# Side-chain substitutions in a nanobody designed against a bacterial cupin

The starting design is a 124-residue nanobody directed at a bacterial cupin type-2 domain-containing protein.

Target sequence: MQSKNIFSDIPASLKEEFFETLLSSKNIKIERIISYGHVTKEGEWYDQSQNEWVILLSGEAVLLFVDGEEVHLRGGDYINIPAHKKHRVSWTTPKQESVWLAIHY

Starting nanobody: QVQLVESGGGLVQAGGSLTLSCVASGRTYELNTMGWFRQAPGKEREFVAAINLDRGLTNYADSVKGRFTISRDDAKNTVYLQMNSLKPEETAVYYCAAAVDTLSPSLAEYYDYWGQGTQVTVSS

Predicted structure:
């Protein structure tokens, strides 16, 4: 068995958020997300068929929900987003990488 | 292992519309992104559109924005490309592609699986 580190192998330059599958099965998908000042494109909303439990492991971010609610996250903060709850990333810090771990279930 | 099969290509008059389909089979739960590329004779393969399978975000080449729409049907493991207001220069073989991880959805080198392609011909 070999361990991996979620903070390693981050690409040096990112045009957009980087979504990487860490584990995938019929029942669960785990992904790493890397942001560096990136946001969801203006006018676009995530609308997902699965629930998403997501933690921000480092960095800073804001999620915006379609009902106007904002959720501010810093390292260690997590949230569970129900399926079909429309949301977008409205801000991520440009000062460092923001590293997310997302679980789709 | 994933297999991709395109359909829906054909001959259409300029200004017309066409819908392409791509059916994925195999270990499709591993996929993060599906997209469409096209290649005209003697040209490099060109990005058209992509969709993130988990989050539904879409990306389009500038040349097709507002005219083409990518969508998906998760129940059928199928991705669609609706092409409206087609131009003769969009004559090409259209390829479905899929990726486990995608650094940039517009770059063909990041796609792990490819379909056989479907011919689209736009007559003037």
């Amino acid at each position: 068995m070999q361990s991996k580190n979620i903070f390693s192998d981050i690409p040096a330059s990112l045009k957009e958020e980087f979504f990487e599958t860490l584990l995938s099965s019929k029942n669960i998908k785990i992904e790493r997300i890397i942001s560096y000042g990136h946001v969801t494109k203006e006018g676009e909303w995530y609308d997902q068929s699965q629930n998403e439990w997501v933690i921000l492991l480092s960095g800073e971010a804001v999620l915006l929900f379609v009902d106007g609610e904002e959720v501010h996250l810093r390292g260690g903060d997590y949230i569970n987003i129900p399926a079909h709850k429309k949301h977008r990333v409205s801000w991520t810090t440009p000062k460092q990488e923001s590293v997310w771990l997302a679980i789709h279930y | 292992q994933v297999q991709l099969v395109e359909s829906g290509g054909g001959l259409v008059q300029a200004g017309g519309s066409l819908t392409l389909s791509c059916v994925a089979s195999g270990r499709t739960y591993e996929l993060n992104t599906m997209g469409w590329f096209r290649q005209a004779p003697g040209k490099e393969r060109e990005f058209v559109a992509a969709i993130n399978l988990d989050r539904g975000l879409t990306n389009y080449a500038d040349s097709v924005k507002g005219r083409f729409t990518i969508s998906r049907d998760d129940a059928k493991n199928t991705v669609y490309l609706q092409m409206n207001s087609l131009k003769p220069e969009e004559t090409a073989v259209y390829y479905c592609a899929a990726a486990v991880d995608t650094l940039s959805p517009s770059l063909a080198e990041y796609y792990d699986y490819w379909g056989q392609g479907t011919q689209v011909t736009v007559s003037s």

Numbering is sequential along each chain, without an antibody scheme. All structures and binding effects described here are computed, and none is measured.

All three binding loops meet the target. In CDR1, Y29 lies along target residues S24 to K26, and the L31 backbone hydrogen-bonds to target K29. In CDR2, D54 forms a salt bridge with that lysine but sits near target E31, while R55 pairs with target E31 and E52. In CDR3, V100 and D101 hydrogen-bond to target T21, and L103 rests against target P11 and F18. Each trial modifies the best design so far, termed the parent.

## Trial 1. N32D

Given N32D, the model expects diminished binding. In CDR1, N32 only grazes target F19, T21, K29 and E31, and the aspartate variant cannot be placed reliably on the target. A negative charge near target E31 is a plausible cause. The parent is retained.

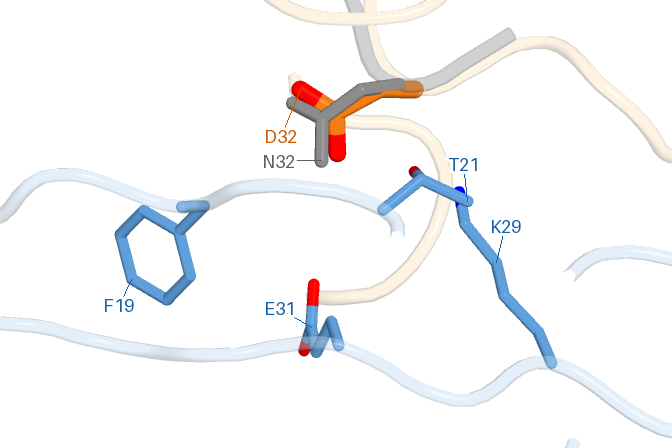
N32D near target F19, T21, K29 and E31, with the old side chain gray, the new one orange and target residues blue. Throughout, dashed lines are the polar contacts of just the one model drawn; the text counts only contacts that most of the models share.

## Trial 2. D54N and L103Y

If D54N and L103Y are made together, predicted binding is far better. In CDR2, N54 gives up the salt bridge and hydrogen-bonds to target K29 and E31, removing a like-charge pairing with the latter. In CDR3, Y103 leaves target P11 but keeps F18, extends across L14 and E16, and hydrogen-bonds to the K15 backbone.

Elsewhere, binder N32 gains a hydrogen bond to target E31, and binder T102 pairs its backbone with that of target F19. This trial cannot apportion credit between the substitutions, and both pass into the new parent.

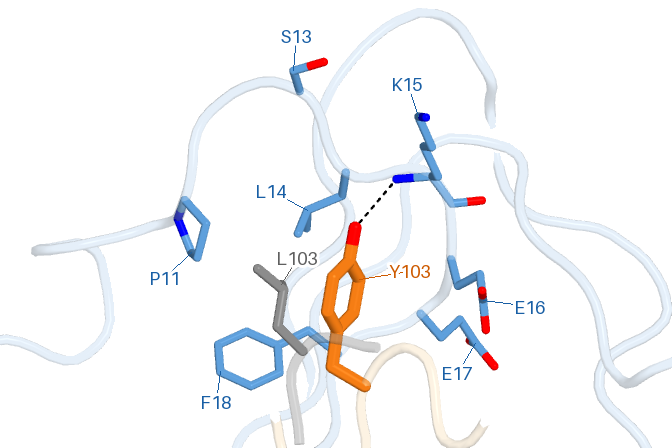
L103Y beside target P11, L14, K15, E16 and F18.

## Trial 3. Y103L

The reversion Y103L yields a far looser predicted binder. Where tyrosine spans target L14, E16 and F18, leucine leaves the model without a dependable binding arrangement. Since N54 is still present, the comparison shows that tyrosine matters in this background, although it leaves the contribution of D54N unresolved. Y103 stays.

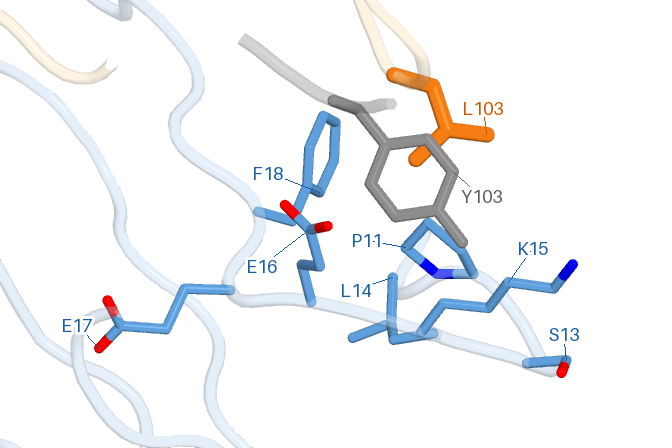
Y103L beside target L14, K15, E16 and F18.

## Trial 4. L57M

On evaluation, L57M appears to help predicted binding. This CDR2 leucine touches target E44 and Y46, whereas methionine touches F19 and Y46. Its longer, flexible side chain may fit better between the aromatic rings. Although binder R55 loses its hydrogen bond to target Q48, the variant becomes the parent.

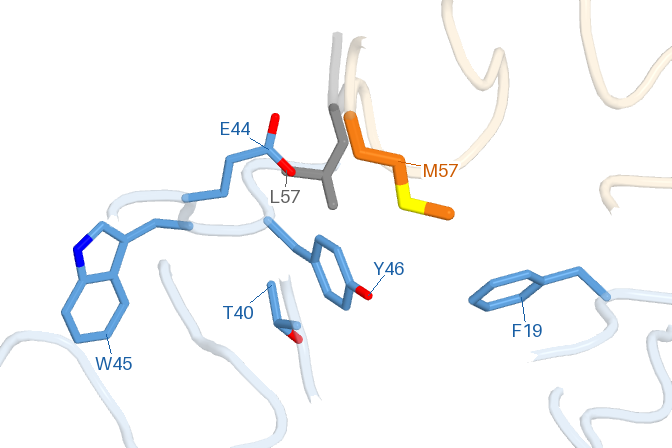
L57M among target F19, E44 and Y46.

## Trial 5. S104Q

With S104Q, predicted binding deteriorates sharply relative to the parent. The CDR3 serine hydrogen-bonds to target E16, but glutamine finds no stable partner. Binder D101 also loses its packing against target F18 and E20, and hydrogen bonds rearrange elsewhere. A short hydroxyl side chain seems better matched to the distance, and S104 is kept.

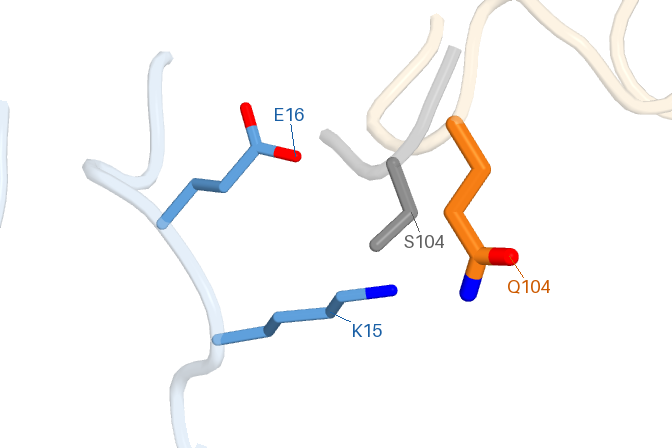
S104Q next to target K15 and E16.

## Trial 6. Y103S

Given Y103S, the model expects greatly diminished binding. Serine still touches target F18 but loses L14, E16 and the bond to the K15 backbone, while binder V100 loses its hydrogen bond to target T21. Together with the leucine result, this suggests that neither a hydroxyl nor hydrophobic bulk suffices without tyrosine's reach. The parent stands.

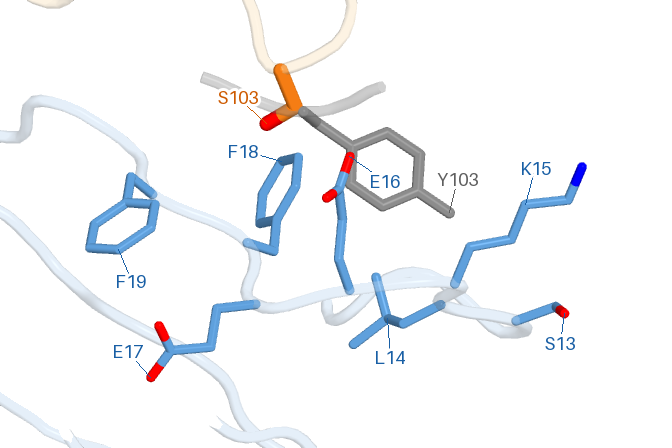
Y103S facing target L14, K15, E16 and F18.

## Trial 7. T102L

If T102L is made, the nanobody is predicted to bind far worse. Both threonine and leucine lie against target F19 and pair with its backbone, so the contacts do not explain the loss. Threonine's hydroxyl or compact shape may support the CDR3 conformation. The substitution is discarded.

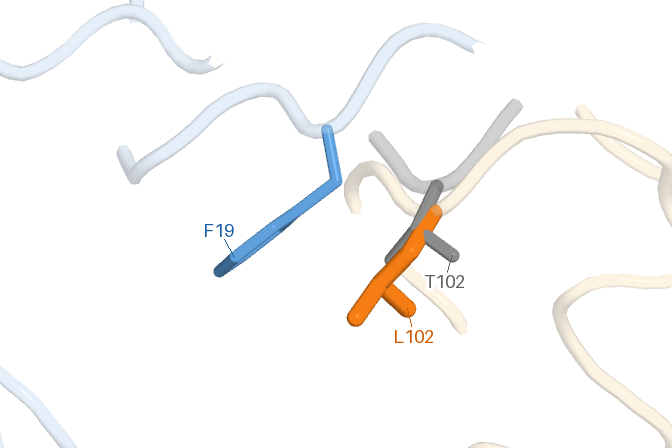
T102L against target F19.

## Trial 8. N32S

The substitution N32S produces a tighter predicted binder than the parent. Asparagine hydrogen-bonds to target E31, whereas serine bonds to target T21 and K29. Binder R55 gains backbone pairing with target D47 and M57 gains contact with target E44, although Y29 loses its backbone bond to target S24. The smaller neutral residue may let the loops settle more favorably. S32 is carried forward.

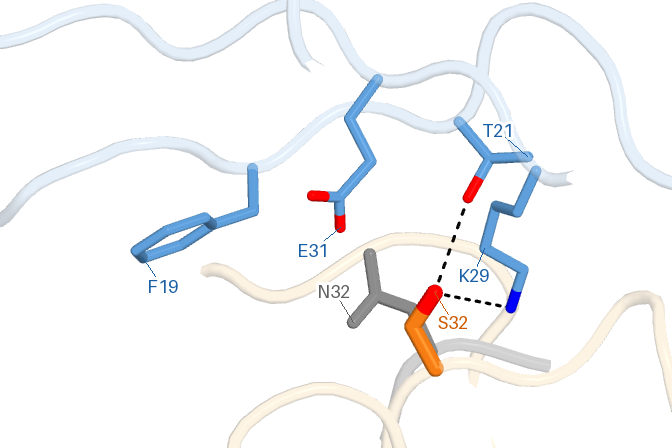
N32S among target F19, T21, K29 and E31.

## Trial 9. T102V

In the model, T102V appears to hurt binding severely. The contacts with target F19 persist, and binder M57 slips away from target E44. Because valine nearly reproduces threonine's shape, the missing hydroxyl is a likelier explanation than size, though no target contact reveals its role. T102 remains.

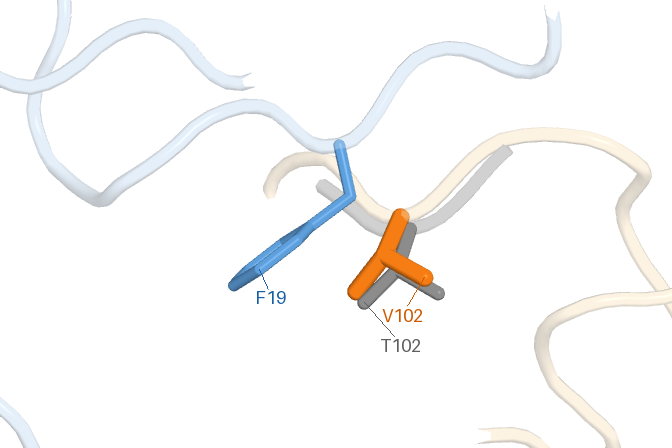
T102V alongside target F19.

## Trial 10. D101N

For D101N, predicted binding falls far below that of the parent. Asparagine preserves the hydrogen bond to the target T21 backbone but loses aspartate's packing against target F18 and E20. As the residues are similar in size, the carboxylate may help position this part of CDR3, despite the neighboring target glutamate. The parent is unchanged.

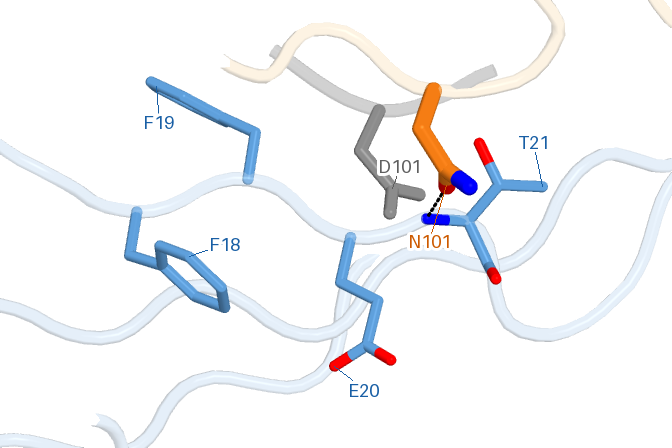
D101N beside target F18, E20 and T21.

## Trial 11. D101F

Given D101F, the model again expects much weaker binding. Phenylalanine keeps the packing against target F18 and E20 but cannot supply the side-chain hydrogen bond to the T21 backbone. Contacts in CDR1 shift too, with S32 losing its bond to target T21. Each replacement thus keeps only part of what aspartate does, and D101 is retained.

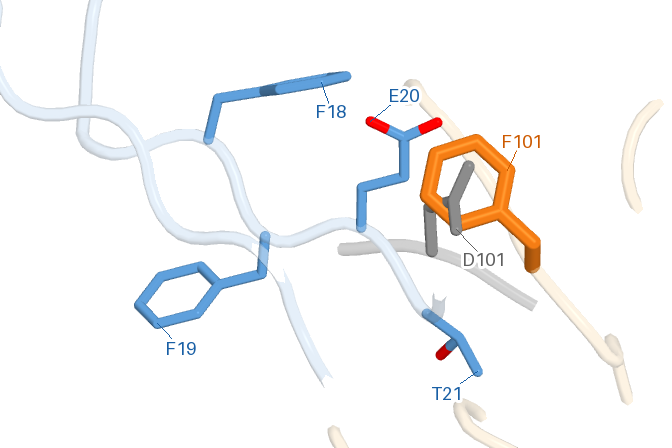
D101F beside target F18, E20 and T21.

## Trial 12. V100I

If V100I is made, the nanobody is expected to bind about equally well. Both CDR3 residues touch target T21 and hydrogen-bond to it through their backbone, so the extra carbon seems to be tolerated without benefit. The parent keeps valine.

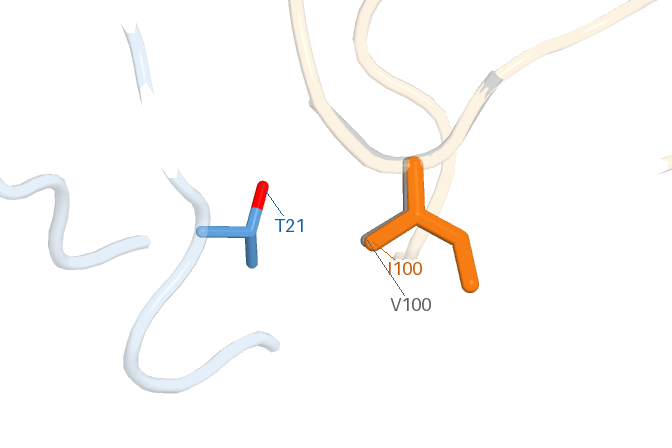
V100I next to target T21.

## Trial 13. M34V

The M34V variant is predicted to bind about as tightly as the parent. Neither residue at this CDR1 position makes sustained contact with the target, and the loss of the bond between binder N54 and target K29 carries no evident cost. The substitution is not adopted.

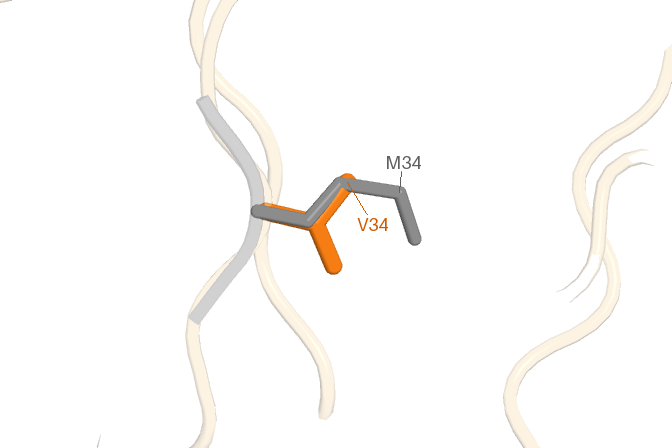
M34V, with no target residue near enough to be shown.

## Trial 14. T102I

On evaluation, T102I appears to hurt predicted binding. Isoleucine preserves the contacts with target F19. Elsewhere, binder Y29 and N54 lose bonds to target K29, while new contacts, including binder P105 with target E16, may partly compensate. The penalty is milder than with leucine or valine, but all three lack the hydroxyl, and threonine stays.

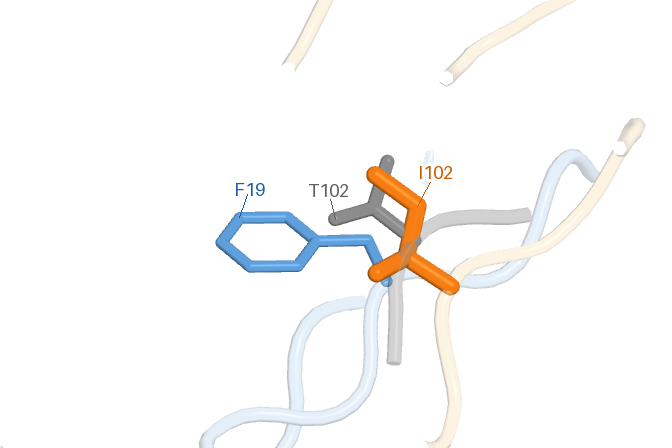
T102I against target F19.

## Trial 15. D101N and T102I

With D101N and T102I combined, predicted binding deteriorates greatly. N101 keeps target E20 and the T21 backbone bond but loses F18, while I102 still pairs with target F19. Binder Y29 and N54 again lose bonds to target K29. Each substitution is unfavorable alone, and combining them brings no rescue. Neither is kept.

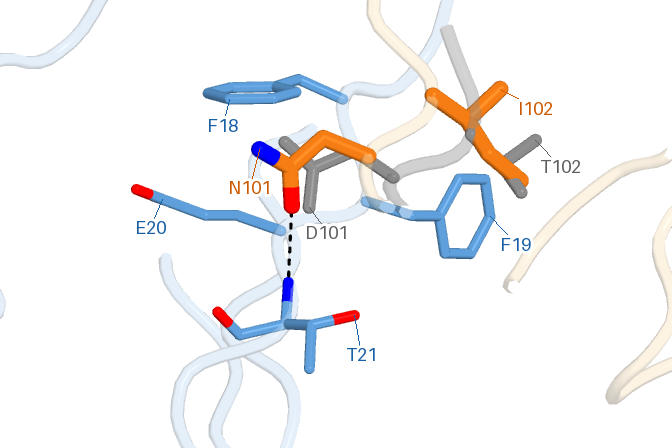
D101N and T102I along target F18, F19, E20 and T21.

## Trial 16. S32E

Given S32E, the model expects greatly diminished binding. Glutamate retains serine's hydrogen bond to target T21 and touches F19, but loses the K29 bond and brings a negative charge close to target E31. Binder R55 also loses its backbone pairing with target D47. As with aspartate, repulsion is the likely cause, and S32 remains.

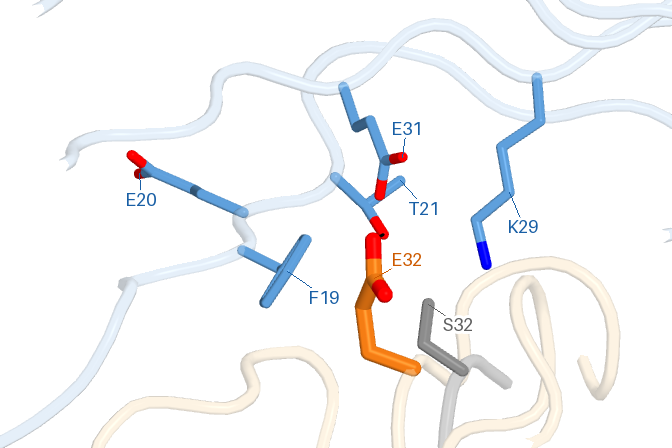
S32E among target F19, T21, K29 and E31.

## The resulting design

The best design is that of trial 8, carrying N32S, D54N, L57M and L103Y. Its interface is modelled with confidence, and its predicted binding is far better than that of the starting nanobody.

Final nanobody: QVQLVESGGGLVQAGGSLTLSCVASGRTYELSTMGWFRQAPGKEREFVAAINLNRGMTNYADSVKGRFTISRDDAKNTVYLQMNSLKPEETAVYYCAAAVDTYSPSLAEYYDYWGQGTQVTVSS

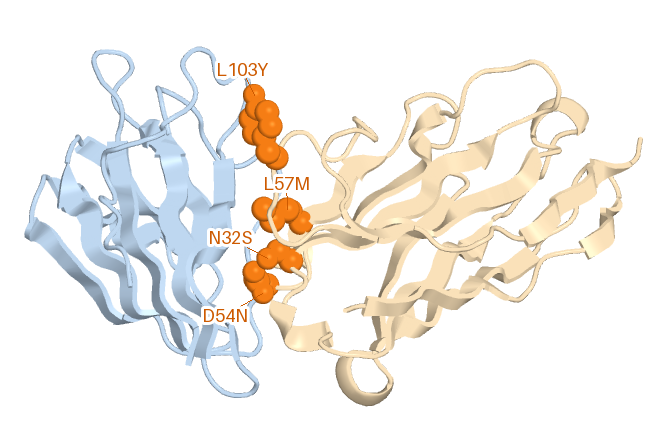
The final complex, with the target pale blue, the binder pale orange and side chains that differ from the start as orange spheres.

## What the target favors

The predictions favor a CDR3 laid along the target strand from F18 to T21 and the preceding loop. On the binder, they call for aspartate at 101, threonine at 102, a tyrosine at 103 that reaches target L14 to E16, and a short serine at 104 for target E16. Position 100 accepts valine or isoleucine.

Near target K29 and E31, neutral hydrogen-bonding residues are preferred: serine at binder position 32 and, less certainly, asparagine at 54. Methionine at 57 suits target F19 and Y46. Binder Y29 and R55 contribute extensive contacts, the latter including salt bridges to target E31 and E52, but neither is tested by substitution.

The predictions disfavor acidic residues at binder position 32, purely aliphatic residues at 102, smaller side chains at 103, glutamine at 104 and loss of the carboxylate at 101, even where the existing contacts appear largely preserved.